Side-chain substitutions in a minibinder against a putative restriction endonuclease domain

A leucine at the end of a short helical stretch offers a greasy landmark on the target, a putative restriction endonuclease domain-containing protein from Myxococcota. The site also takes in a helix rich in small residues, a largely hydrophobic strand and a loop containing prolines.

Target sequence: MVAKGSTNARAATRLVATLGGPFALGTSGLSGWVILVQPQLRFGTNLLTPDLAAWRRERLPKVPDVGVIRVAPDWTCDVLSNTTRALDHERKVPVYAREGVRHVWLIDYGARRLEGLRLHGARYVSAGAWENDAIVKAEPFDETEIDLSVLWAR

Starting sequence of the 70-residue minibinder: SEEDEELNRKFEEAISQLKRVIEQEPGFGRELERFLREVEEFRRRSRRERIRDALQMLEQLYRKLIRDMQ

Here is the predicted structure of the unmutated complex.
């Protein structure tokens, strides 16, 4: 049996596996990021849990063992696998913008699409969108290529 | 040290948990297998604080996988 959220888990996991080595572990000398999976973020009365989030290491030098993180990420990513998750993401966007999250990725699994958003003033603008098997360099991880076909593999 | 031994023990358990997921659901595939090898190499060459951060990422990944596969 394939679990209800398995496509979300597969895409998010593959993205962690793709970005984690070069940016969090330094396998290509690009270390300088903390990447977390479903971190709990607290901004005032808002509690948000993106699928993935990342910080420049100097902005989050110690990852809390338990509890919430109150430092706004430099990057978040959500996999939008159904209408409920898309609506949930819409509620997060204003909070991300207010807190200064510079980069937001949206992965629409059904459309096999990745969109990168960048904060400009108080709102997000598209910094690029790619589909299917494209090889992409997307901010803030544009120092390496991502083969999108990896995200959709079954 | 005692802290290092406990950290290594937790790290090995996290790796084992993720390997079991791969065995049960091969669709997570070669990318996760490669990543786990990179993580093991990272542990061997890194200071305690960096290893602790990586462990947290692995534990979070495992929790997400189990939750989303339910």
């Amino acid at each position: 049996m394939v679990a209800k959220g398995s496509t979300n888990a597969r895409a998010a996991t593959r993205l962690v596996a793709t970005l984690g080595g070069p940016f969090a572990l330094g396998t290509s000398g690009l270390s300088g990021w903390v990447i977390l999976v479903q971190p709990q973020l607290r901004f005032g009365t808002n509690l948000l849990t993106p699928d993935l989030a990342a910080w420049r290491r100097e902005r989050l030098p110690k990852v809390p063992d338990v509890g919430v993180i109150r430092v706004a990420p430099d990057w978040t990513c959500d996999v939008l696998s159904n209408t409920t998750r898309a609506l949930d993401h819409e509620r997060k966007v204003p909070v991300y913008a207010r807190e200064g999250v510079r980069h937001v990725w949206l992965i629409d699994y059904g459309a096999r699409r990745l969109e990168g958003l960048r904060l400009h003033g108080a709102r997000y603008v598209s910094a690029g969108a790619w589909e299917n098997d494209a090889i992409v360099k997307a901010e803030p991880f544009d120092e390496t290529e991502i083969d999108l076909s990896v995200l959709w593999a079954r | 040290s005692e802290e290092d031994e406990e950290l290594n023990r937790k790290f090995e358990e996290a790796i084992s948990q993720l390997k079991r997921v791969i065995e049960q659901e091969p669709g997570f595939g070669r990318e996760l297998e490669r990543f786990l090898r990179e993580v093991e190499e990272f542990r061997r060459r890194s200071r305690r604080e960096r290893i602790r951060d990586a462990l947290q990422m692995l534990e979070q990944l495992y929790r997400k996988l189990i939750r989303d596969m339910q």

All structures and binding changes described here were computed, and none was measured in the lab.

In the starting model, the binder's second helix lay along target residues T13 to T27, including that leucine, L25. Its third helix ran from target R57 and V63, across the strand at I35 to V37, to the target's N-terminal end. Each variant was made from the best design so far, called the template, and compared with it. Substitutions always refer to the binder.

The first variant, E38H, replaced a glutamate in the second helix that rested against target T27. With E38H, the binder was expected to bind less tightly. The histidine still met T27, but binder L32, F35 and K64 lost their packing against target T13, V16 and A12, respectively. The rigid ring may have nudged the binder out of its seat, and the starting design remained the template.

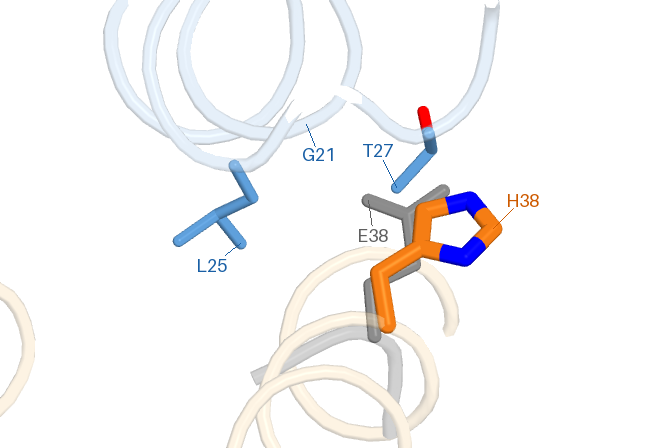
E38H near target G21, L25 and T27, with the old side chain in gray, the new one in orange and target residues in blue. Only one of the repeated predictions is pictured each time, with dashes for its possible hydrogen bonds; a bond that most other predictions lack is treated as absent in the text.

L61I altered a leucine in the third helix that lay against target T13 and V37. Once it was introduced, the predicted interaction weakened. The isoleucine touched target V16 instead, while binder F35 came away from V16, binder R50 from target R57 and binder M57 from target I35. These isomers differ only in where they branch, so shape probably mattered here as well as hydrophobicity.

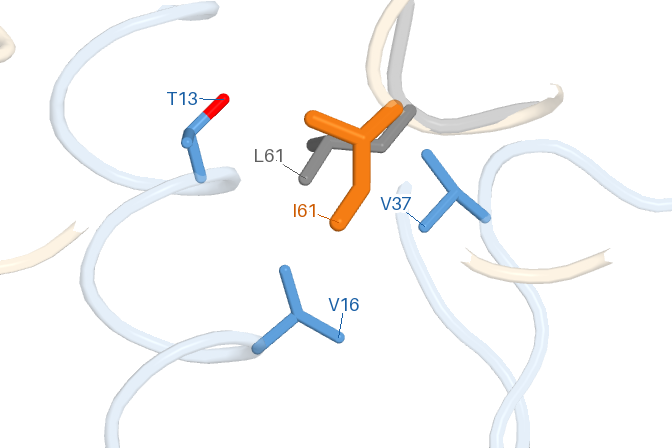
L61I with target T13, V16 and V37.

K64T shortened a third-helix lysine that hydrogen-bonded to target N8, formed a salt bridge with D51 and packed against A12, V37 and Q38, close to the target's positively charged R85. In the prediction, this mutant looked like a step backward. Threonine kept only the V37 contact, and binder L32 and F35 also lost packing. A short, beta-branched side chain probably filled too little of this space.

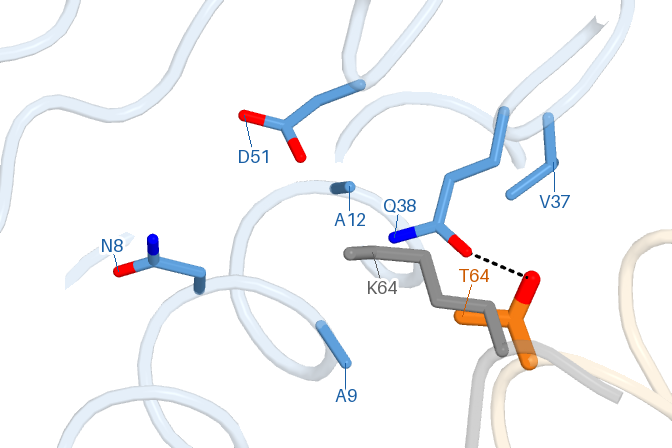
K64T among target N8, A12, V37, Q38 and D51.

L32P put a proline into the second helix, where leucine had leaned on target T13. Predicted affinity afterward was essentially unchanged. Proline also touched T13, and binder F28 gained a backbone hydrogen bond to target R14. Proline usually disrupts helices, but it is better tolerated near their beginnings, which may explain the result. The template kept its leucine.

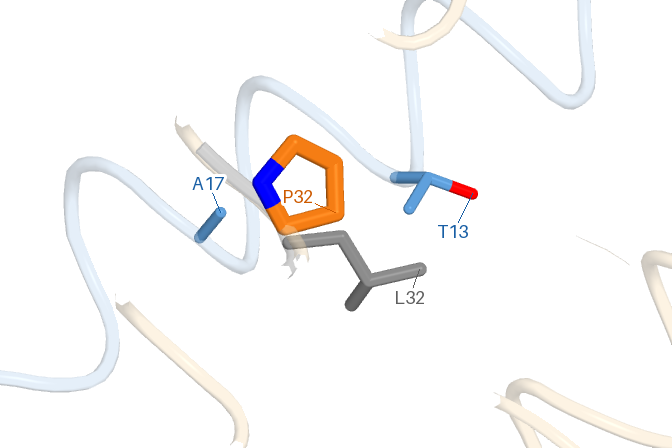
L32P beside target T13 and A17.

R67L removed an arginine, late in the third helix, that hydrogen-bonded to target Q38. Carrying R67L, the binder was predicted to be little different from the template. Leucine found no lasting partner, while binder K64 picked up packing against target A9. The lost bond was probably worth little, as is common where water competes for polar groups. The substitution was not retained.

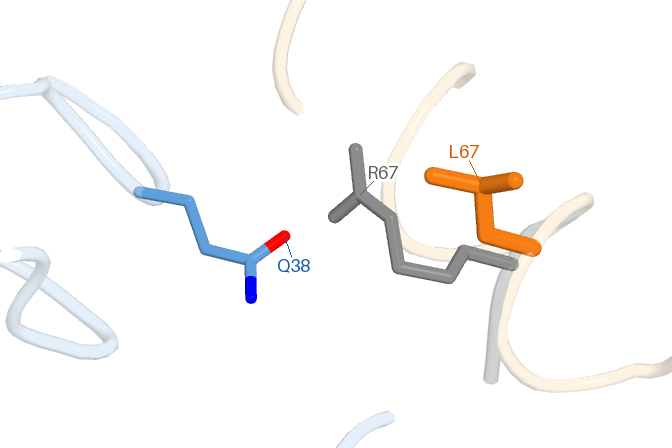
R67L beside target Q38.

Q60W enlarged a third-helix glutamine that lay over target L36 and V37 and hydrogen-bonded to the V37 backbone. It seemed to diminish the computed affinity. Tryptophan touched target L36 and P39 and bonded to the P64 backbone, and other binder residues gained contacts with target A24 and D65. However, the bond to the strand disappeared, binder F35 lost target V16 and L25, and binder E38 lost target T27. The new contacts apparently did not repay those losses.

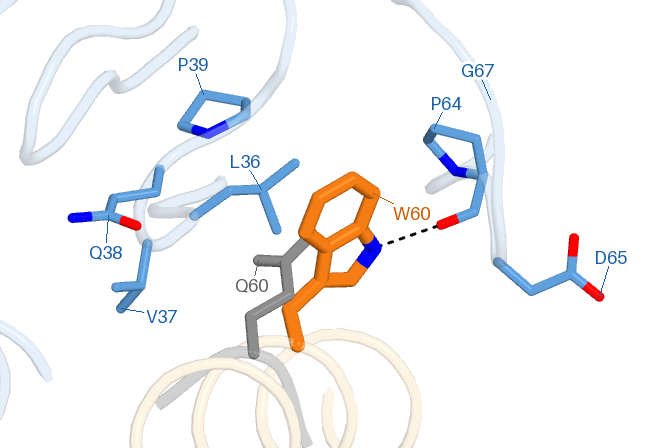
Q60W with target L36, V37, P39, P64 and D65.

A54D changed a third-helix alanine that only grazed target L25. With A54D, the binder was expected to bind far less tightly. It could no longer be placed reliably on the target, so no new contacts could be read. One plausible cause was the cost of stripping water from a carboxylate in a tight space beside a leucine. A residue that makes little contact may still have little room to change.

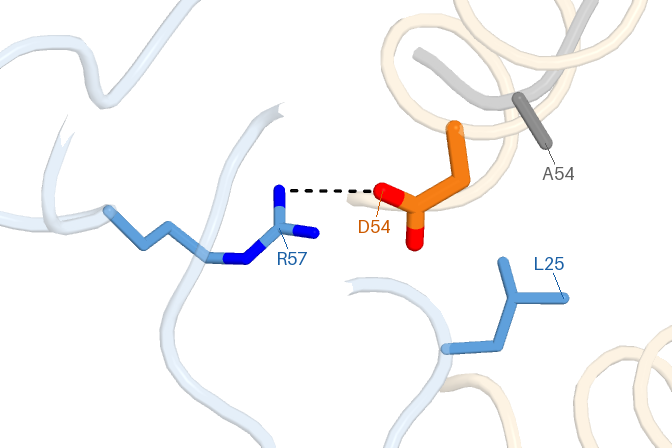
A54D near target L25 and R57.

F35K exchanged the second-helix phenylalanine that nestled against target V16, A17, G20 and L25. Once lysine was introduced, the modelled interaction weakened sharply. The binder adopted a different orientation, in which the lysine had no consistent contact with the target. Small residues such as alanine and glycine leave a shallow hollow on a helix, which a flat, nonpolar ring presumably covered much better than a flexible, charged chain.

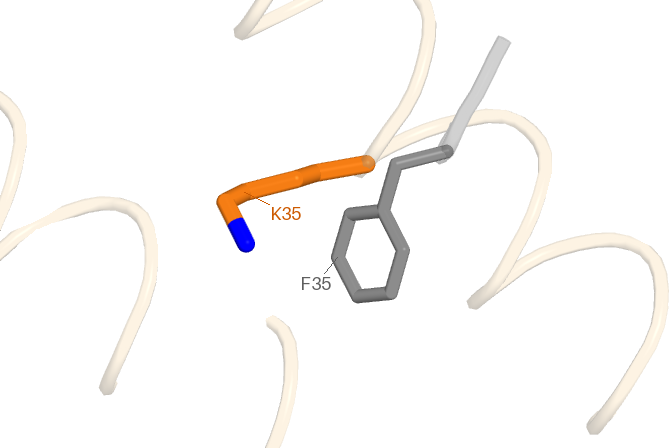
F35K, with the template binder laid onto the variant's pose.

D68V replaced an aspartate near the binder's C-terminus that touched target G5 and A9 and shared a backbone-to-backbone hydrogen bond with S6. This mutant looked like a large step backward in predicted binding. Valine kept only A9. Farther away, binder F35 lost target V16, and binder R45 and R50 lost their bonds to the backbone of target L25 and A24, although R50 bonded to L25 instead. Valine's branching, poorly suited to helices, may have unsettled this end, but the contacts did not fully explain so large an effect.

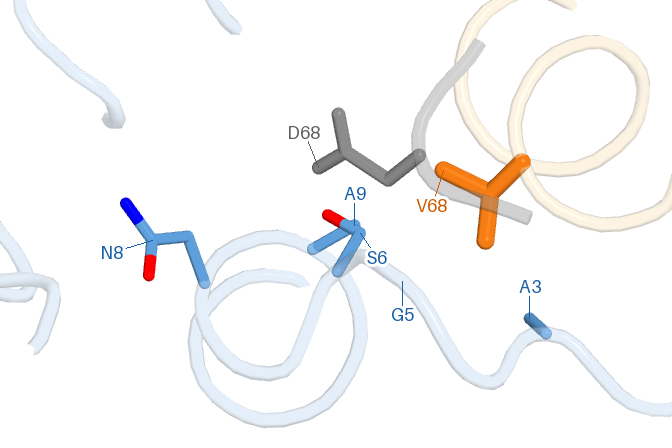
D68V with target G5, S6, N8 and A9.

F35W placed a larger aromatic ring where phenylalanine had met target V16, A17, G20 and L25. Predicted affinity after this substitution was greatly reduced. Tryptophan still covered V16, A17 and G20 but missed L25, and binder Q60 lost its packing against target L36. Aromatic character alone appeared insufficient, perhaps because the bulkier indole kept the binder from settling fully.

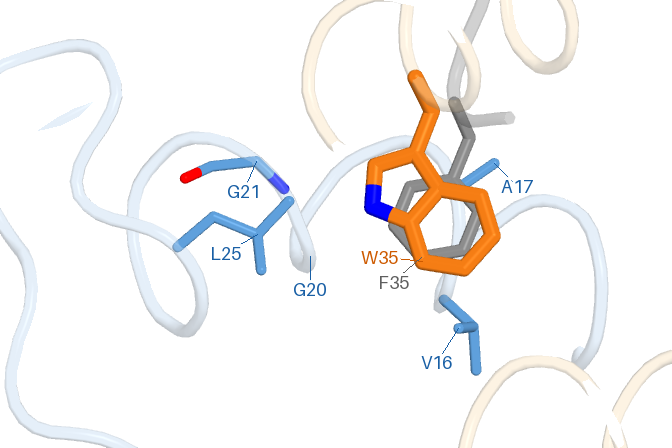
F35W against target V16, A17, G20 and L25.

E38Q turned the glutamate resting on target T27 into its neutral amide. Carrying E38Q, the binder was predicted to be about as strong as the template, which stayed as it was. Glutamine kept the T27 contact, and nothing else changed. Set beside the histidine variant, this suggested that a slender, flexible shape mattered more here than negative charge.

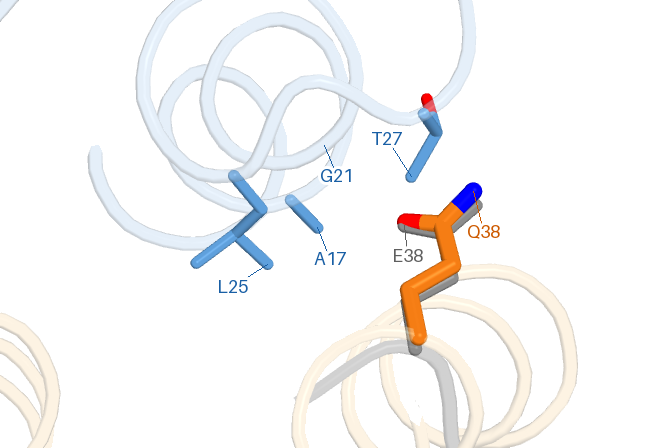
E38Q near target A17, G21, L25 and T27.

F35V put a small hydrophobic residue in place of the ring spanning target V16, A17, G20 and L25. It seemed to diminish the computed affinity severely, and no dependable arrangement of the complex emerged. Valine was probably too short to cover the patch. Together, the lysine, tryptophan and valine variants pointed to a need for both the nonpolar character and the particular size of phenylalanine.

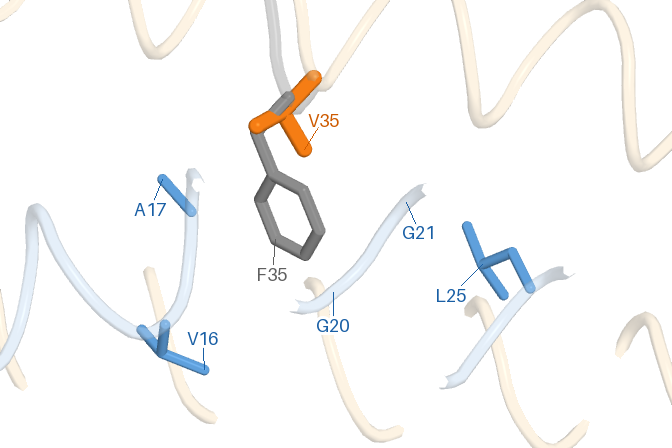
F35V with target V16, A17, G20 and L25.

K64H revisited the lysine that reached target N8, A12, V37, Q38 and D51. With K64H, the binder was expected to bind about as tightly, and the template kept lysine. Histidine packed against target A9, V37 and Q38 and hydrogen-bonded to Q38. The salt bridge to D51 therefore looked dispensable, provided the replacement filled the space better than threonine had.

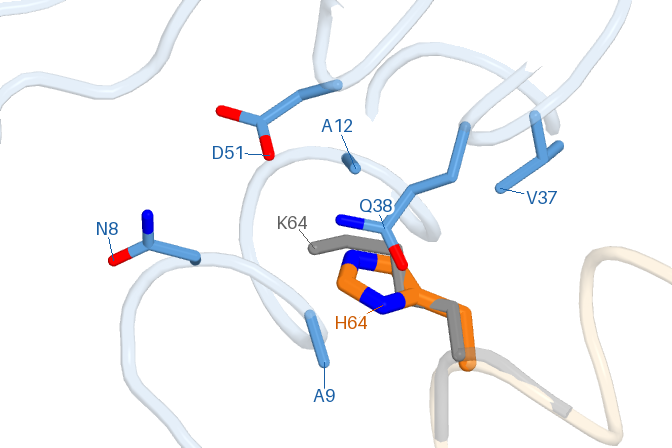
K64H among target N8, A9, V37, Q38 and D51.

R52H changed an arginine early in the third helix that had no persistent contact with the target. Once it was introduced, the predicted interaction strengthened. Histidine hydrogen-bonded to target D65, and binder D53 gained packing against target V63, although binder Q56 lost its bond to the backbone of target P64. The shorter, less mobile side chain may have presented a polar group to this loop more steadily. This variant became the template.

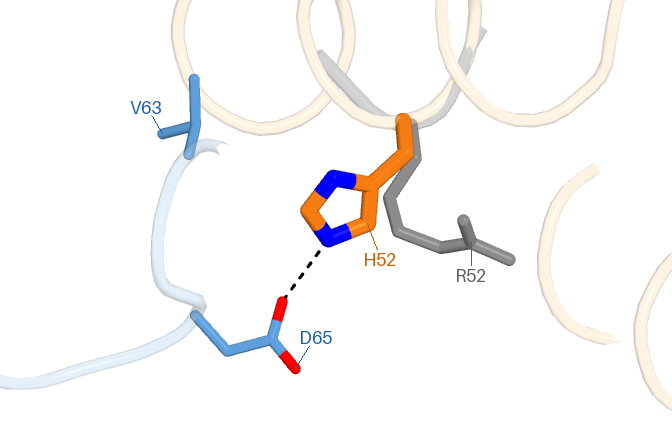
R52H beside target V63 and D65.

D53N neutralized the neighbouring aspartate, which formed a salt bridge with target R57 and touched V63. In the prediction, this mutant looked like an improvement. Asparagine gave up the salt bridge but stayed against V63 and hydrogen-bonded to the backbone of target P61 and V63. Binder H52 added packing against target K62 and a bond to the V63 backbone, and binder R34 bonded to the backbone of target A17. An amide can donate hydrogen bonds to backbone carbonyls, as a carboxylate cannot, which probably drew the loop closer. The template now carried R52H+D53N.

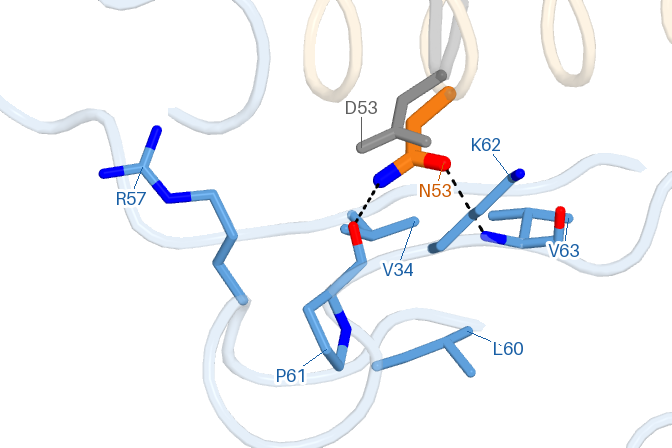
D53N with target R57, P61, K62 and V63.

K64L replaced the lysine that, in this template, hydrogen-bonded to target N8 and lay against V37 and Q38. Predicted affinity afterward was about the same, so lysine stayed. Leucine packed against target A9 and V37. Binder E49 and D68 gained contacts with target P61 and S6, respectively, while binder E31 lost a salt bridge with target R14. As with histidine, enough bulk beyond the beta carbon seemed able to stand in for the charge.

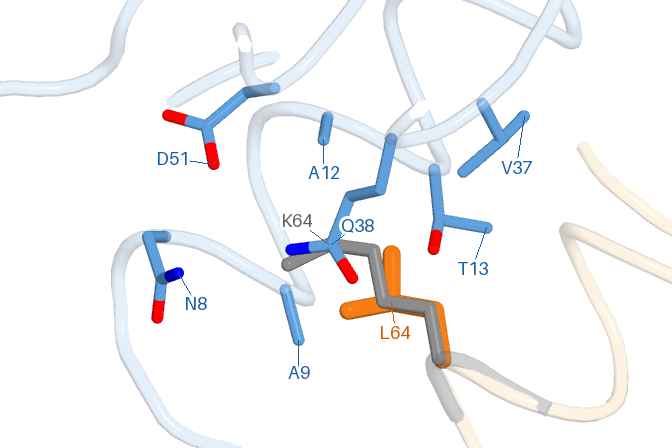
K64L among target N8, A9, V37 and Q38.

Q56I made a hydrophobic residue of a third-helix glutamine resting on target V63. Carrying Q56I, the binder was predicted to be much like the template, and the substitution was set aside. Isoleucine still touched V63, but binder E31 and K64 lost their polar links to target R14 and N8. The extra hydrophobicity apparently added little to packing that glutamine already supplied.

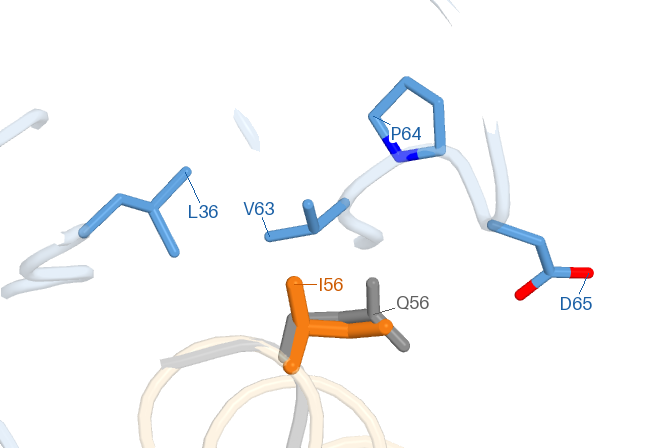
Q56I near target L36, V63, P64 and D65.

N53Q lengthened the asparagine that touched target V63 and bonded to the backbone of P61 and V63. It seemed to diminish the computed affinity. Glutamine kept only the bond to P61, and binder H52 lost its hold on target K62 and V63. Binder E31 also lost its salt bridge, and new contacts from binder Q56, L65 and D68 did not compensate. The added methylene probably carried the amide past its best position against the loop.

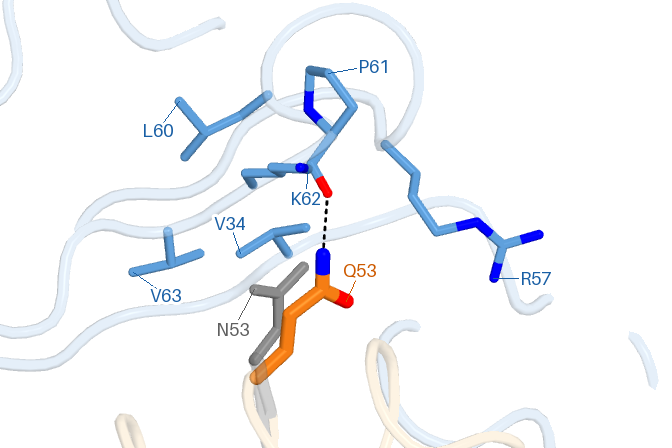
N53Q with target R57, P61, K62 and V63.

The best design overall carried R52H+D53N. It was predicted to bind far better than the starting design, and its interface was modelled with confidence.

Final sequence: SEEDEELNRKFEEAISQLKRVIEQEPGFGRELERFLREVEEFRRRSRRERIHNALQMLEQLYRKLIRDMQ

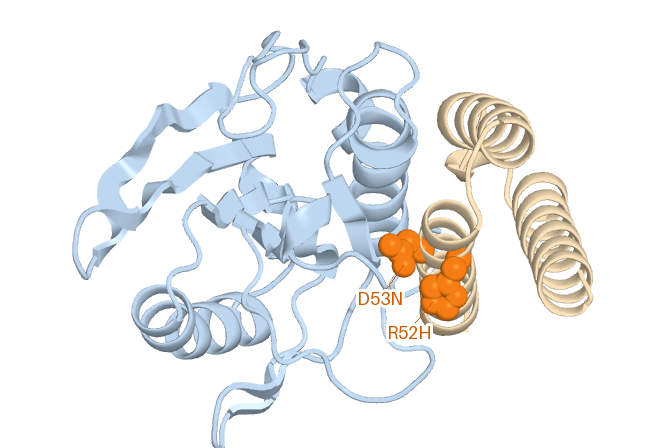
The final complex, with the target in pale blue, the binder in pale orange and the R52H+D53N side chains as orange spheres.

For this target, the predictions favored a closely fitted nonpolar core flanked by hydrogen bonds to the target's backbone. In the core, they preferred phenylalanine at binder position 35 over target V16, A17, G20 and L25, leucine at 61 against target T13 and V37, and a small, uncharged alanine at 54. Around it, they preferred glutamine at binder position 60 for the target strand, aspartate at 68 near the target's N-terminal end, and histidine at 52 with asparagine at 53 for the target loop from P61 to D65, where the gains arose.

Binder position 64 accepted lysine, histidine or leucine, position 38 accepted glutamate or glutamine, and positions 32, 56 and 67 each tolerated the one substitution tried. The predictions argued against charging or resizing binder position 35, placing a carboxylate at 54, introducing beta-branched residues at 61, 64 or 68, putting rings at 38 or 60, and lengthening the amide at 53.